How does a binder hold on to a surface where charged and greasy side chains lie side by side? At this site on a tRNA-specific adenosine deaminase, an acidic helix sits near a strand and loops that carry valines and a leucine. Covering the greasy groups releases water, but covering a carboxylate is costly unless it receives a polar partner.

The target sequence is: MNNEKIKESGLKEIAKIGLENEKISRWRTRLLDYKFNDAYPDDKYVWLTNVLALKGVNSGNFGVGCILVDVYGNVVVQGHNEVFHPYFRSDRHAEMVVMDEFEDIQLDISKIQFTLYTSLESCPMCFVRLITSGVNKVLYASPDMTGGMVREKKNLPQFWLDLYEGKVFSQARCSQELINAANEIFHLNVDELIKKIKNIHAMKKRS

The starting binder, a nanobody, is: QVQLQESGGGLVQAGGSLRLSCAASGNRRDIRVIGWYRQAPGKEREFVAAINSTGYTKYADSVKGRFTISRDNAKNTVYLQMNSLKPEDTAVYYCASGGERYWGQGTQVTVSS

Predicted starting complex, target first:
Amino acid sequence: MNNEKIKESGLKEIAKIGLENEKISRWRTRLLDYKFNDAYPDDKYVWLTNVLALKGVNSGNFGVGCILVDVYGNVVVQGHNEVFHPYFRSDRHAEMVVMDEFEDIQLDISKIQFTLYTSLESCPMCFVRLITSGVNKVLYASPDMTGGMVREKKNLPQFWLDLYEGKVFSQARCSQELINAANEIFHLNVDELIKKIKNIHAMKKRS
Amino acid sequence: QVQLQESGGGLVQAGGSLRLSCAASGNRRDIRVIGWYRQAPGKEREFVAAINSTGYTKYADSVKGRFTISRDNAKNTVYLQMNSLKPEDTAVYYCASGGERYWGQGTQVTVSS
Repeated sequence: MNNEKIKESGLKEIAKIGLENEKISRWRTRLLDYKFNDAYPDDKYVWLTNVLALKGVNSGNFGVGCILVDVYGNVVVQGHNEVFHPYFRSDRHAEMVVMDEFEDIQLDISKIQFTLYTSLESCPMCFVRLITSGVNKVLYASPDMTGGMVREKKNLPQFWLDLYEGKVFSQARCSQELINAANEIFHLNVDELIKKIKNIHAMKKRS
Repeated sequence: QVQLQESGGGLVQAGGSLRLSCAASGNRRDIRVIGWYRQAPGKEREFVAAINSTGYTKYADSVKGRFTISRDNAKNTVYLQMNSLKPEDTAVYYCASGGERYWGQGTQVTVSS
């Protein structure tokens, strides 16, 4: 898929982002105005994950976007975090959303290699899901210094490291501007959403 | 809750065409992938075609080039255009969503020789 097709896809998603929140509107404008840097092979894909991450924030979810791309460069699946909306599901991280949809349609994963792009380094849950899924390559934009597992994978039990063999989970090759954008978009609402999770845990403790 | 309603089945001569529709309602998470399956009397249900939220499609080898799946996301409706129909395409056609978790009631397609 060429730059024009990726840009067109992202513009359709940007059009769905509301303008009521000032911080979201600022990022909407910055993503709309971003010009792909063709010196980086992953730039357009990371840009699209950032658009989806902002869409996640706009919907009241964590700001993480994710896409699955085939060997021809086509975006086969796209999504964002859905932990809080449309209803609470603790497992609906962006990677899980994308892989659920992919597995619902895929009938022949052994013949086609796929790359998953995510705006934020995958957590332990998503890392293990991706290892077992058959996805060959996982590229993240922003490291997650508190919850990311890719850079900490050697701390996993050996069974998972053995299953990881032959796969590539690493940072995407994109502009620093897009890496910074991924991090900043995630942080737009993360403190608020962590408070919501803590409230859910406290309510279960009292009942 | 997901509800799926098929329509457009009927009797057609070999070489003819039919267009099936699957109207879907429910949580958008559960209707992102919609597929068509078919079951002839005394045979196992088999996959026909599927489409996801971005328009990515998959077809069974037996229908490639003859059937086309498409969707209208605004109406949450998926279509199966069936051309060059053969007697072996005779079956009850079902739409399903969520990777076969939810099923419609089916619509009969009969192709006479």

Residues are numbered sequentially along each chain, not by an antibody scheme, and CDR1 to CDR3 are the nanobody's binding loops. Nothing here is measured: every structure and outcome is a prediction.

## R29Y in CDR1

The binder's Arg29 forms a salt bridge and a backbone hydrogen bond with target Glu82, but it also rests against target Arg92 and lies near Arg89. Is the R29Y mutant predicted to outperform the starting design?

Yes, it outperforms it, and the edit is kept. Tyr29 gives up Glu82, lies against Arg92 and Asp100, and hydrogen bonds to Asp100. A neutral ring probably suits this spot because it can touch an arginine without repelling it.

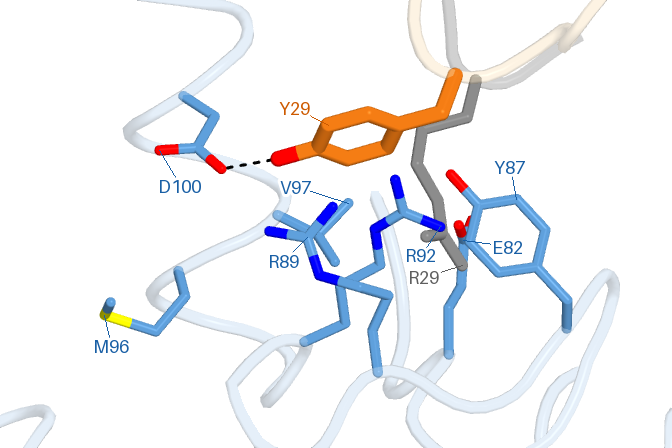
R29Y near target Glu82, Arg92 and Asp100, with the old side chain gray, the new one orange and target residues blue. The close-ups each come from a single predicted structure, whose polar contacts are dashed; some don't hold up in repeat predictions, and the text doesn't count them.

## S53N in CDR2

The binder's Ser53 hydrogen bonds to target Glu101 through both its backbone and its hydroxyl. What is the predicted impact of S53N on binding?

Strongly negative, most likely. The mutant has no reliable docked position. Asparagine can also donate hydrogen bonds, but its larger amide may not fit where the hydroxyl does.

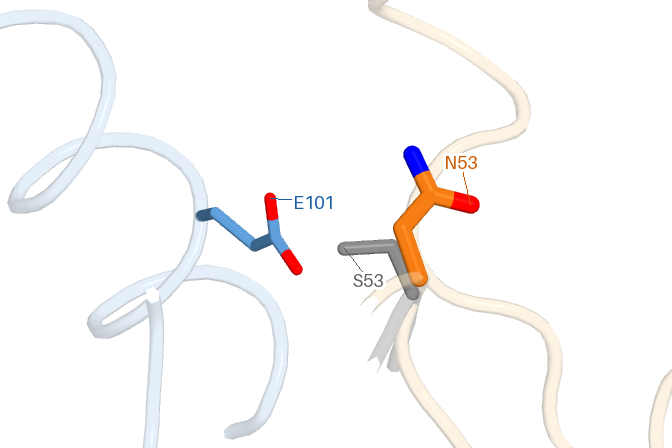
S53N beside target Glu101.

## Y56L in CDR2

The binder's Tyr56 lies against target Val76 and Leu107. Does Y56L improve predicted recognition of the target?

No, predicted recognition worsens sharply, and the model cannot place the binder with confidence. Leucine is greasy enough for these neighbours, so the missing ingredient may be the reach and flat face of the ring.

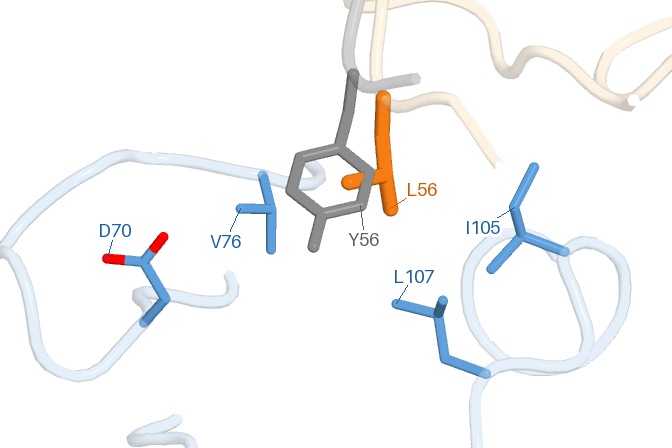
Y56L among target Asp70, Val76, Ile105 and Leu107.

## G99L in CDR3

The backbone of the binder's Gly99 hydrogen bonds to target Gln106. How does predicted affinity change with G99L?

It falls steeply, and no convincing complex emerges. A bulky, greasy side chain may be ill suited to this polar edge of the site, though there are no modelled contacts to confirm that.

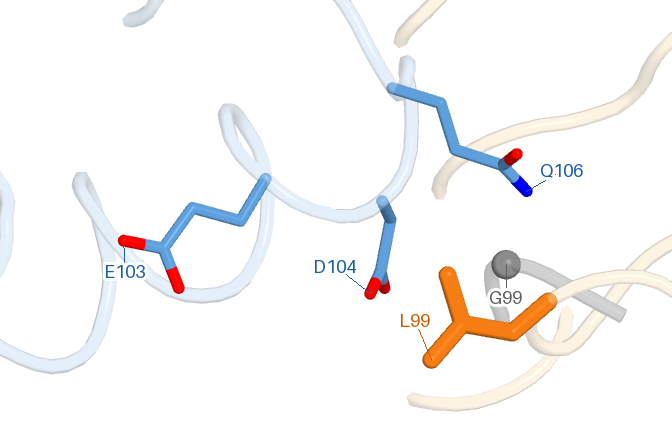
G99L near target Glu103, Asp104 and Gln106.

## R32I/Y56E in CDR1 and CDR2

The binder's Arg32 forms a salt bridge with target Glu82 and leans on Glu101, while its Tyr56 covers target Val76 and Leu107. Is it true that the R32I/Y56E mutant and the best design so far are expected to bind about equally?

False; the mutant is predicted to bind far worse, with no dependable placement. Isoleucine cannot pair with Glu82, and glutamate brings a charge to a greasy patch. Either could be responsible.

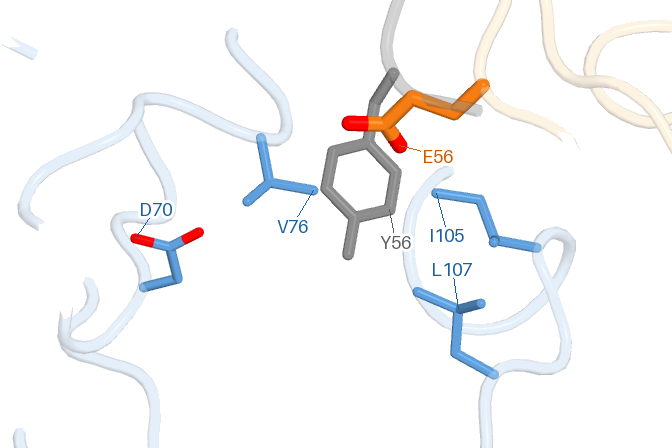
Y56E, one of the two edits, among target Asp70, Val76, Ile105 and Leu107.

## G98Y in CDR3

The binder's Gly98 only grazes target Asp104. Is the G98Y mutant predicted to outperform the best design so far?

No, it underperforms by a wide margin, and its position on the target is uncertain. Light contact need not mean spare room. The loop may depend on glycine's small size or its unusual backbone freedom.

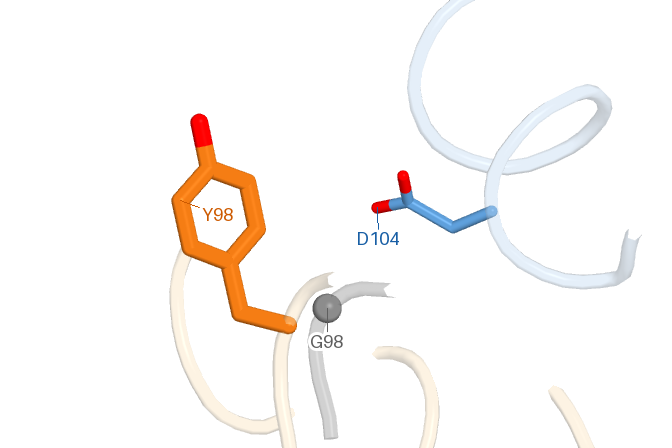
G98Y beside target Asp104.

## K58R beside the CDR2 tip

The binder's Lys58 hydrogen bonds to the backbone of target Gln106 and touches Leu107. How would you describe the predicted impact of K58R?

Positive, most likely, so it joins R29Y in the best design so far. Arg58 bonds to the backbone of Ile105 instead and lies along both Gln106 and Leu107. Its broad, flat guanidinium group plausibly covers this loop better while still donating a hydrogen bond.

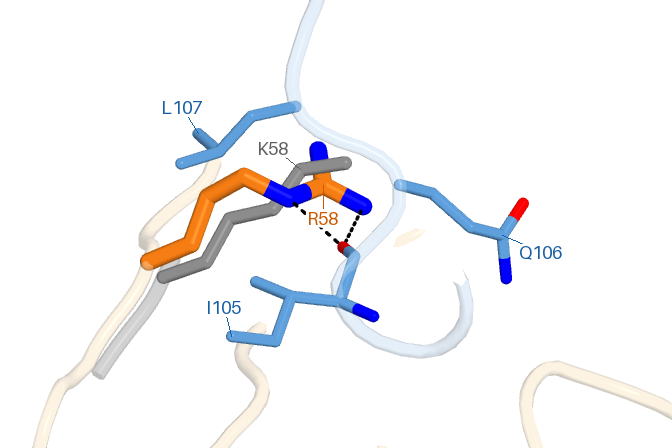
K58R beside target Ile105, Gln106 and Leu107.

## V33Y in CDR1

The binder's Val33 nestles against Glu101, Asp104 and Ile105 on the target helix. Does V33Y confer better recognition in the model?

No, predicted recognition is much worse, and the binder finds no trustworthy fit. Valine already meets the helix closely, so a large ring probably pushes the surfaces apart.

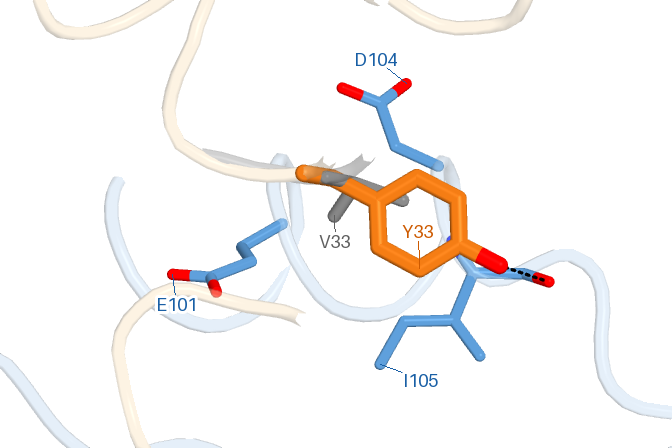
V33Y against target Glu101, Asp104 and Ile105.

## N52R in CDR2

The binder's Asn52 hydrogen bonds to target Glu101 and to the backbone of Val76, and it also touches Ile105. What happens to predicted affinity with N52R?

It drops a long way, with no credible docking. A positive charge might seem to suit Glu101, but arginine is probably too long to reproduce asparagine's compact bridge between strand and helix.

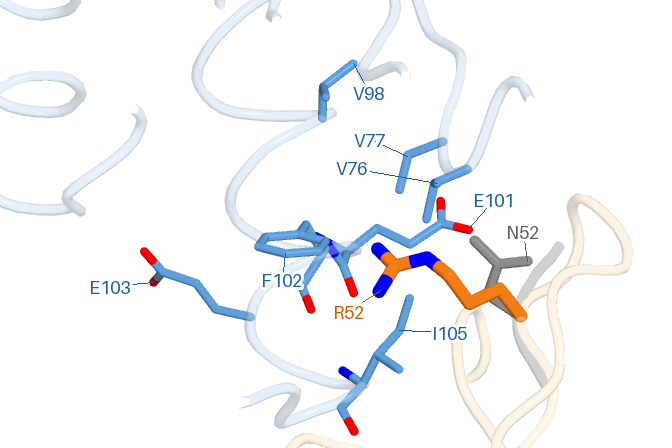
N52R, laid onto the earlier design's pose, near target Val76, Glu101 and Ile105.

## N27K/R101N in CDR1 and CDR3

The binder's Asn27 touches and hydrogen bonds to target Tyr87, and its Arg101 forms a salt bridge with target Asp104. True or false: N27K/R101N leaves predicted binding about equal to that of the best design so far?

False; predicted binding is far worse. Neither new residue keeps a steady hold on the target. The binder gains a salt bridge from Arg32 to target Glu101 and a backbone hydrogen bond from Gly99 to target Asp104, but these apparently do not compensate. The two edits' effects cannot be separated.

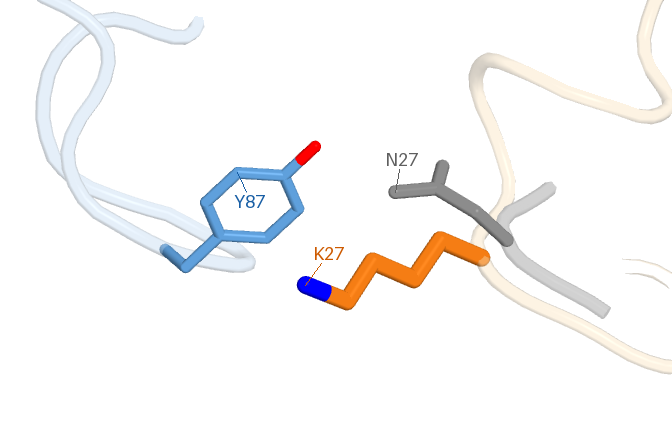
N27K, one of the two edits, beside target Tyr87.

## T54I in CDR2

The binder's Thr54 hydrogen bonds to the backbone of target Val76 and touches Val77 and Gln78. Does the T54I mutant outperform the best design so far in predicted binding?

Yes, it does, and the edit is carried forward. Ile54 loses the hydrogen bond but spreads over Val75, Val76, Val77 and Gln78. On this valine-rich stretch, the extra greasy contact seems to be worth more than the hydroxyl.

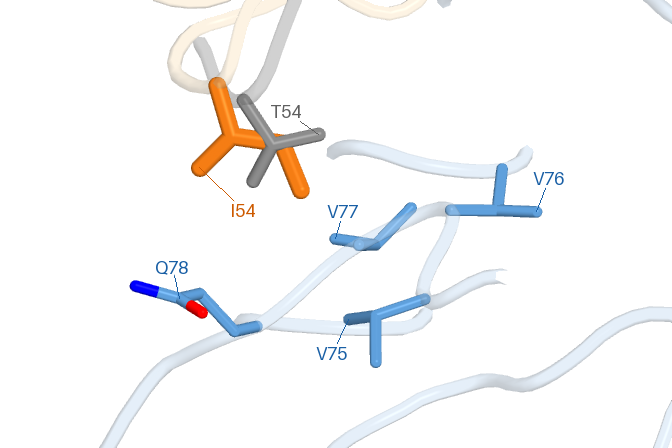
T54I along target Val75, Val76, Val77 and Gln78.

## G98R in CDR3

The binder's Gly98 makes only glancing contact with target Asp104. What impact is G98R expected to have on binding?

Very negative, most likely. Arg98 still hardly meets Asp104, and the binder's Arg101 loses its salt bridge to that residue. Together with G98Y, this suggests that a large side chain here disturbs the loop, even when its charge complements the target.

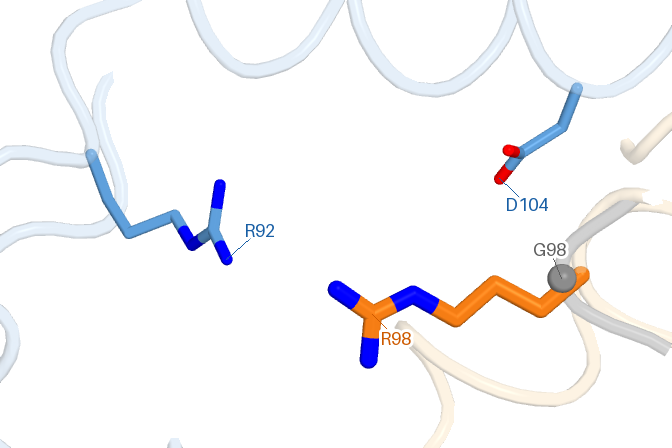
G98R with target Arg92 and Asp104.

## R28D/G99D in CDR1 and CDR3

The binder's Arg28 just brushes target Pro86, and its Gly99 now only skims target Asp104 and Gln106. Does R28D/G99D improve predicted recognition?

Yes, predicted recognition improves, and both edits are kept. Asp28 has no lasting target contact, and Asp99 sits near the like charge of Asp104. Target Gln106 gains hydrogen bonds from the binder's Gly98 backbone and Glu100 while losing one from its Tyr37, and the binder's Arg101 no longer pairs with Asp104.

CDR3 may be settling differently around Gln106, but the contacts do not clearly explain the gain, and neither edit can be credited alone.

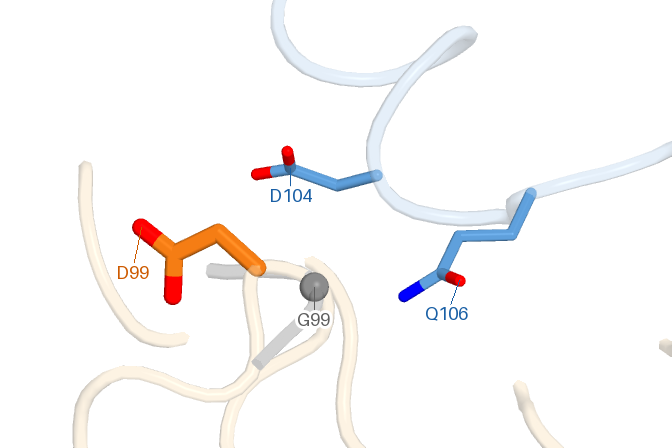
G99D, one of the two edits, near target Asp104 and Gln106.

## S53G in CDR2

The binder's Ser53 still holds target Glu101 with both backbone and side chain. How does S53G change predicted affinity?

Predicted affinity falls sharply. Gly53 retains the backbone hydrogen bond, but the hydroxyl's bond is gone, and the loop may be floppier. Since asparagine also fares badly, this position appears to need a side chain that is both small and able to donate a hydrogen bond.

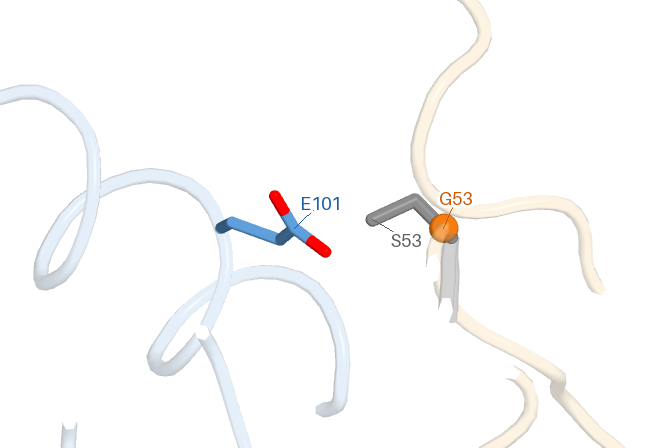
S53G beside target Glu101.

## R32K/D99E in CDR1 and CDR3

The binder's Arg32 pairs with target Glu82 and rests on Glu101, while its Asp99 lies near target Asp104. Both edits in R32K/D99E preserve charge, so is it true that the mutant should bind about as well as the best design so far?

False; it is predicted to bind far worse. Lys32 and Glu99 keep the same partners, but the binder's Asn27 loses its bond to target Tyr87, and its Tyr29 comes away from target Arg92 and Val97. A change in side-chain shape may shift CDR1, although which edit is responsible remains open.

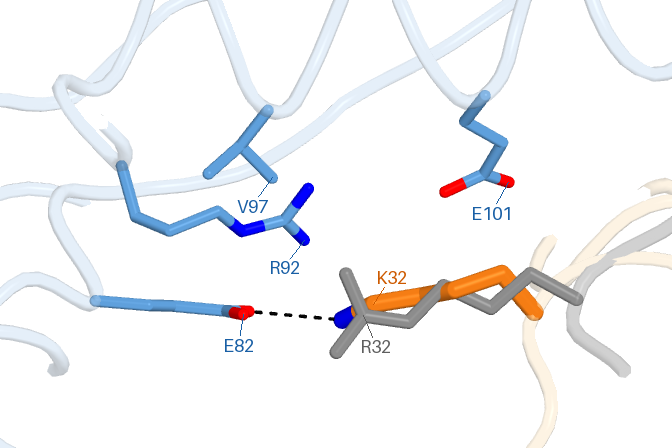
R32K, one of the two edits, among target Glu82, Arg92, Val97 and Glu101.

## What does this target want from a binder?

The best design overall carries R28D/R29Y/T54I/K58R/G99D. It has a confidently modelled interface and is predicted to bind far better than the start.

Its sequence is: QVQLQESGGGLVQAGGSLRLSCAASGNDYDIRVIGWYRQAPGKEREFVAAINSIGYTRYADSVKGRFTISRDNAKNTVYLQMNSLKPEDTAVYYCASGDERYWGQGTQVTVSS

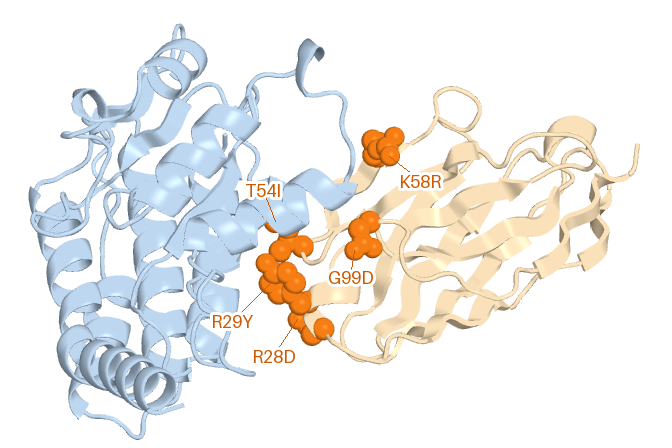
The final complex, with the target pale blue, the binder pale orange and the side chains that differ from the start as orange spheres.

Around target Glu101, the predictions favor compact, closely fitted binder residues: Asn52 and Ser53 as hydrogen bond donors, and Val33 against the helix. On the greasy patch from target Val75 to Val77 and across to Leu107, they favor hydrophobic Ile54 and aromatic Tyr56, with Arg58 reaching the backbone of target Ile105.

In CDR1, they favor a neutral ring with a hydroxyl at position 29, beside target Arg92 and Asp100. Arg32 against target Glu82 and Asn27 against target Tyr87 also look worth keeping, though both are changed only in paired edits. In CDR3, the favored design keeps Gly98 and hydrogen bonds to target Gln106, and its Asp99 is supported only in combination with Asp28.

The predictions argue against bulky replacements at binder positions 33, 52, 53 and 98, leucine at 99, and removing the ring at 56 or the hydroxyl at 53. Although the site is acidic, adding positive charge is no shortcut, and fit appears to matter more.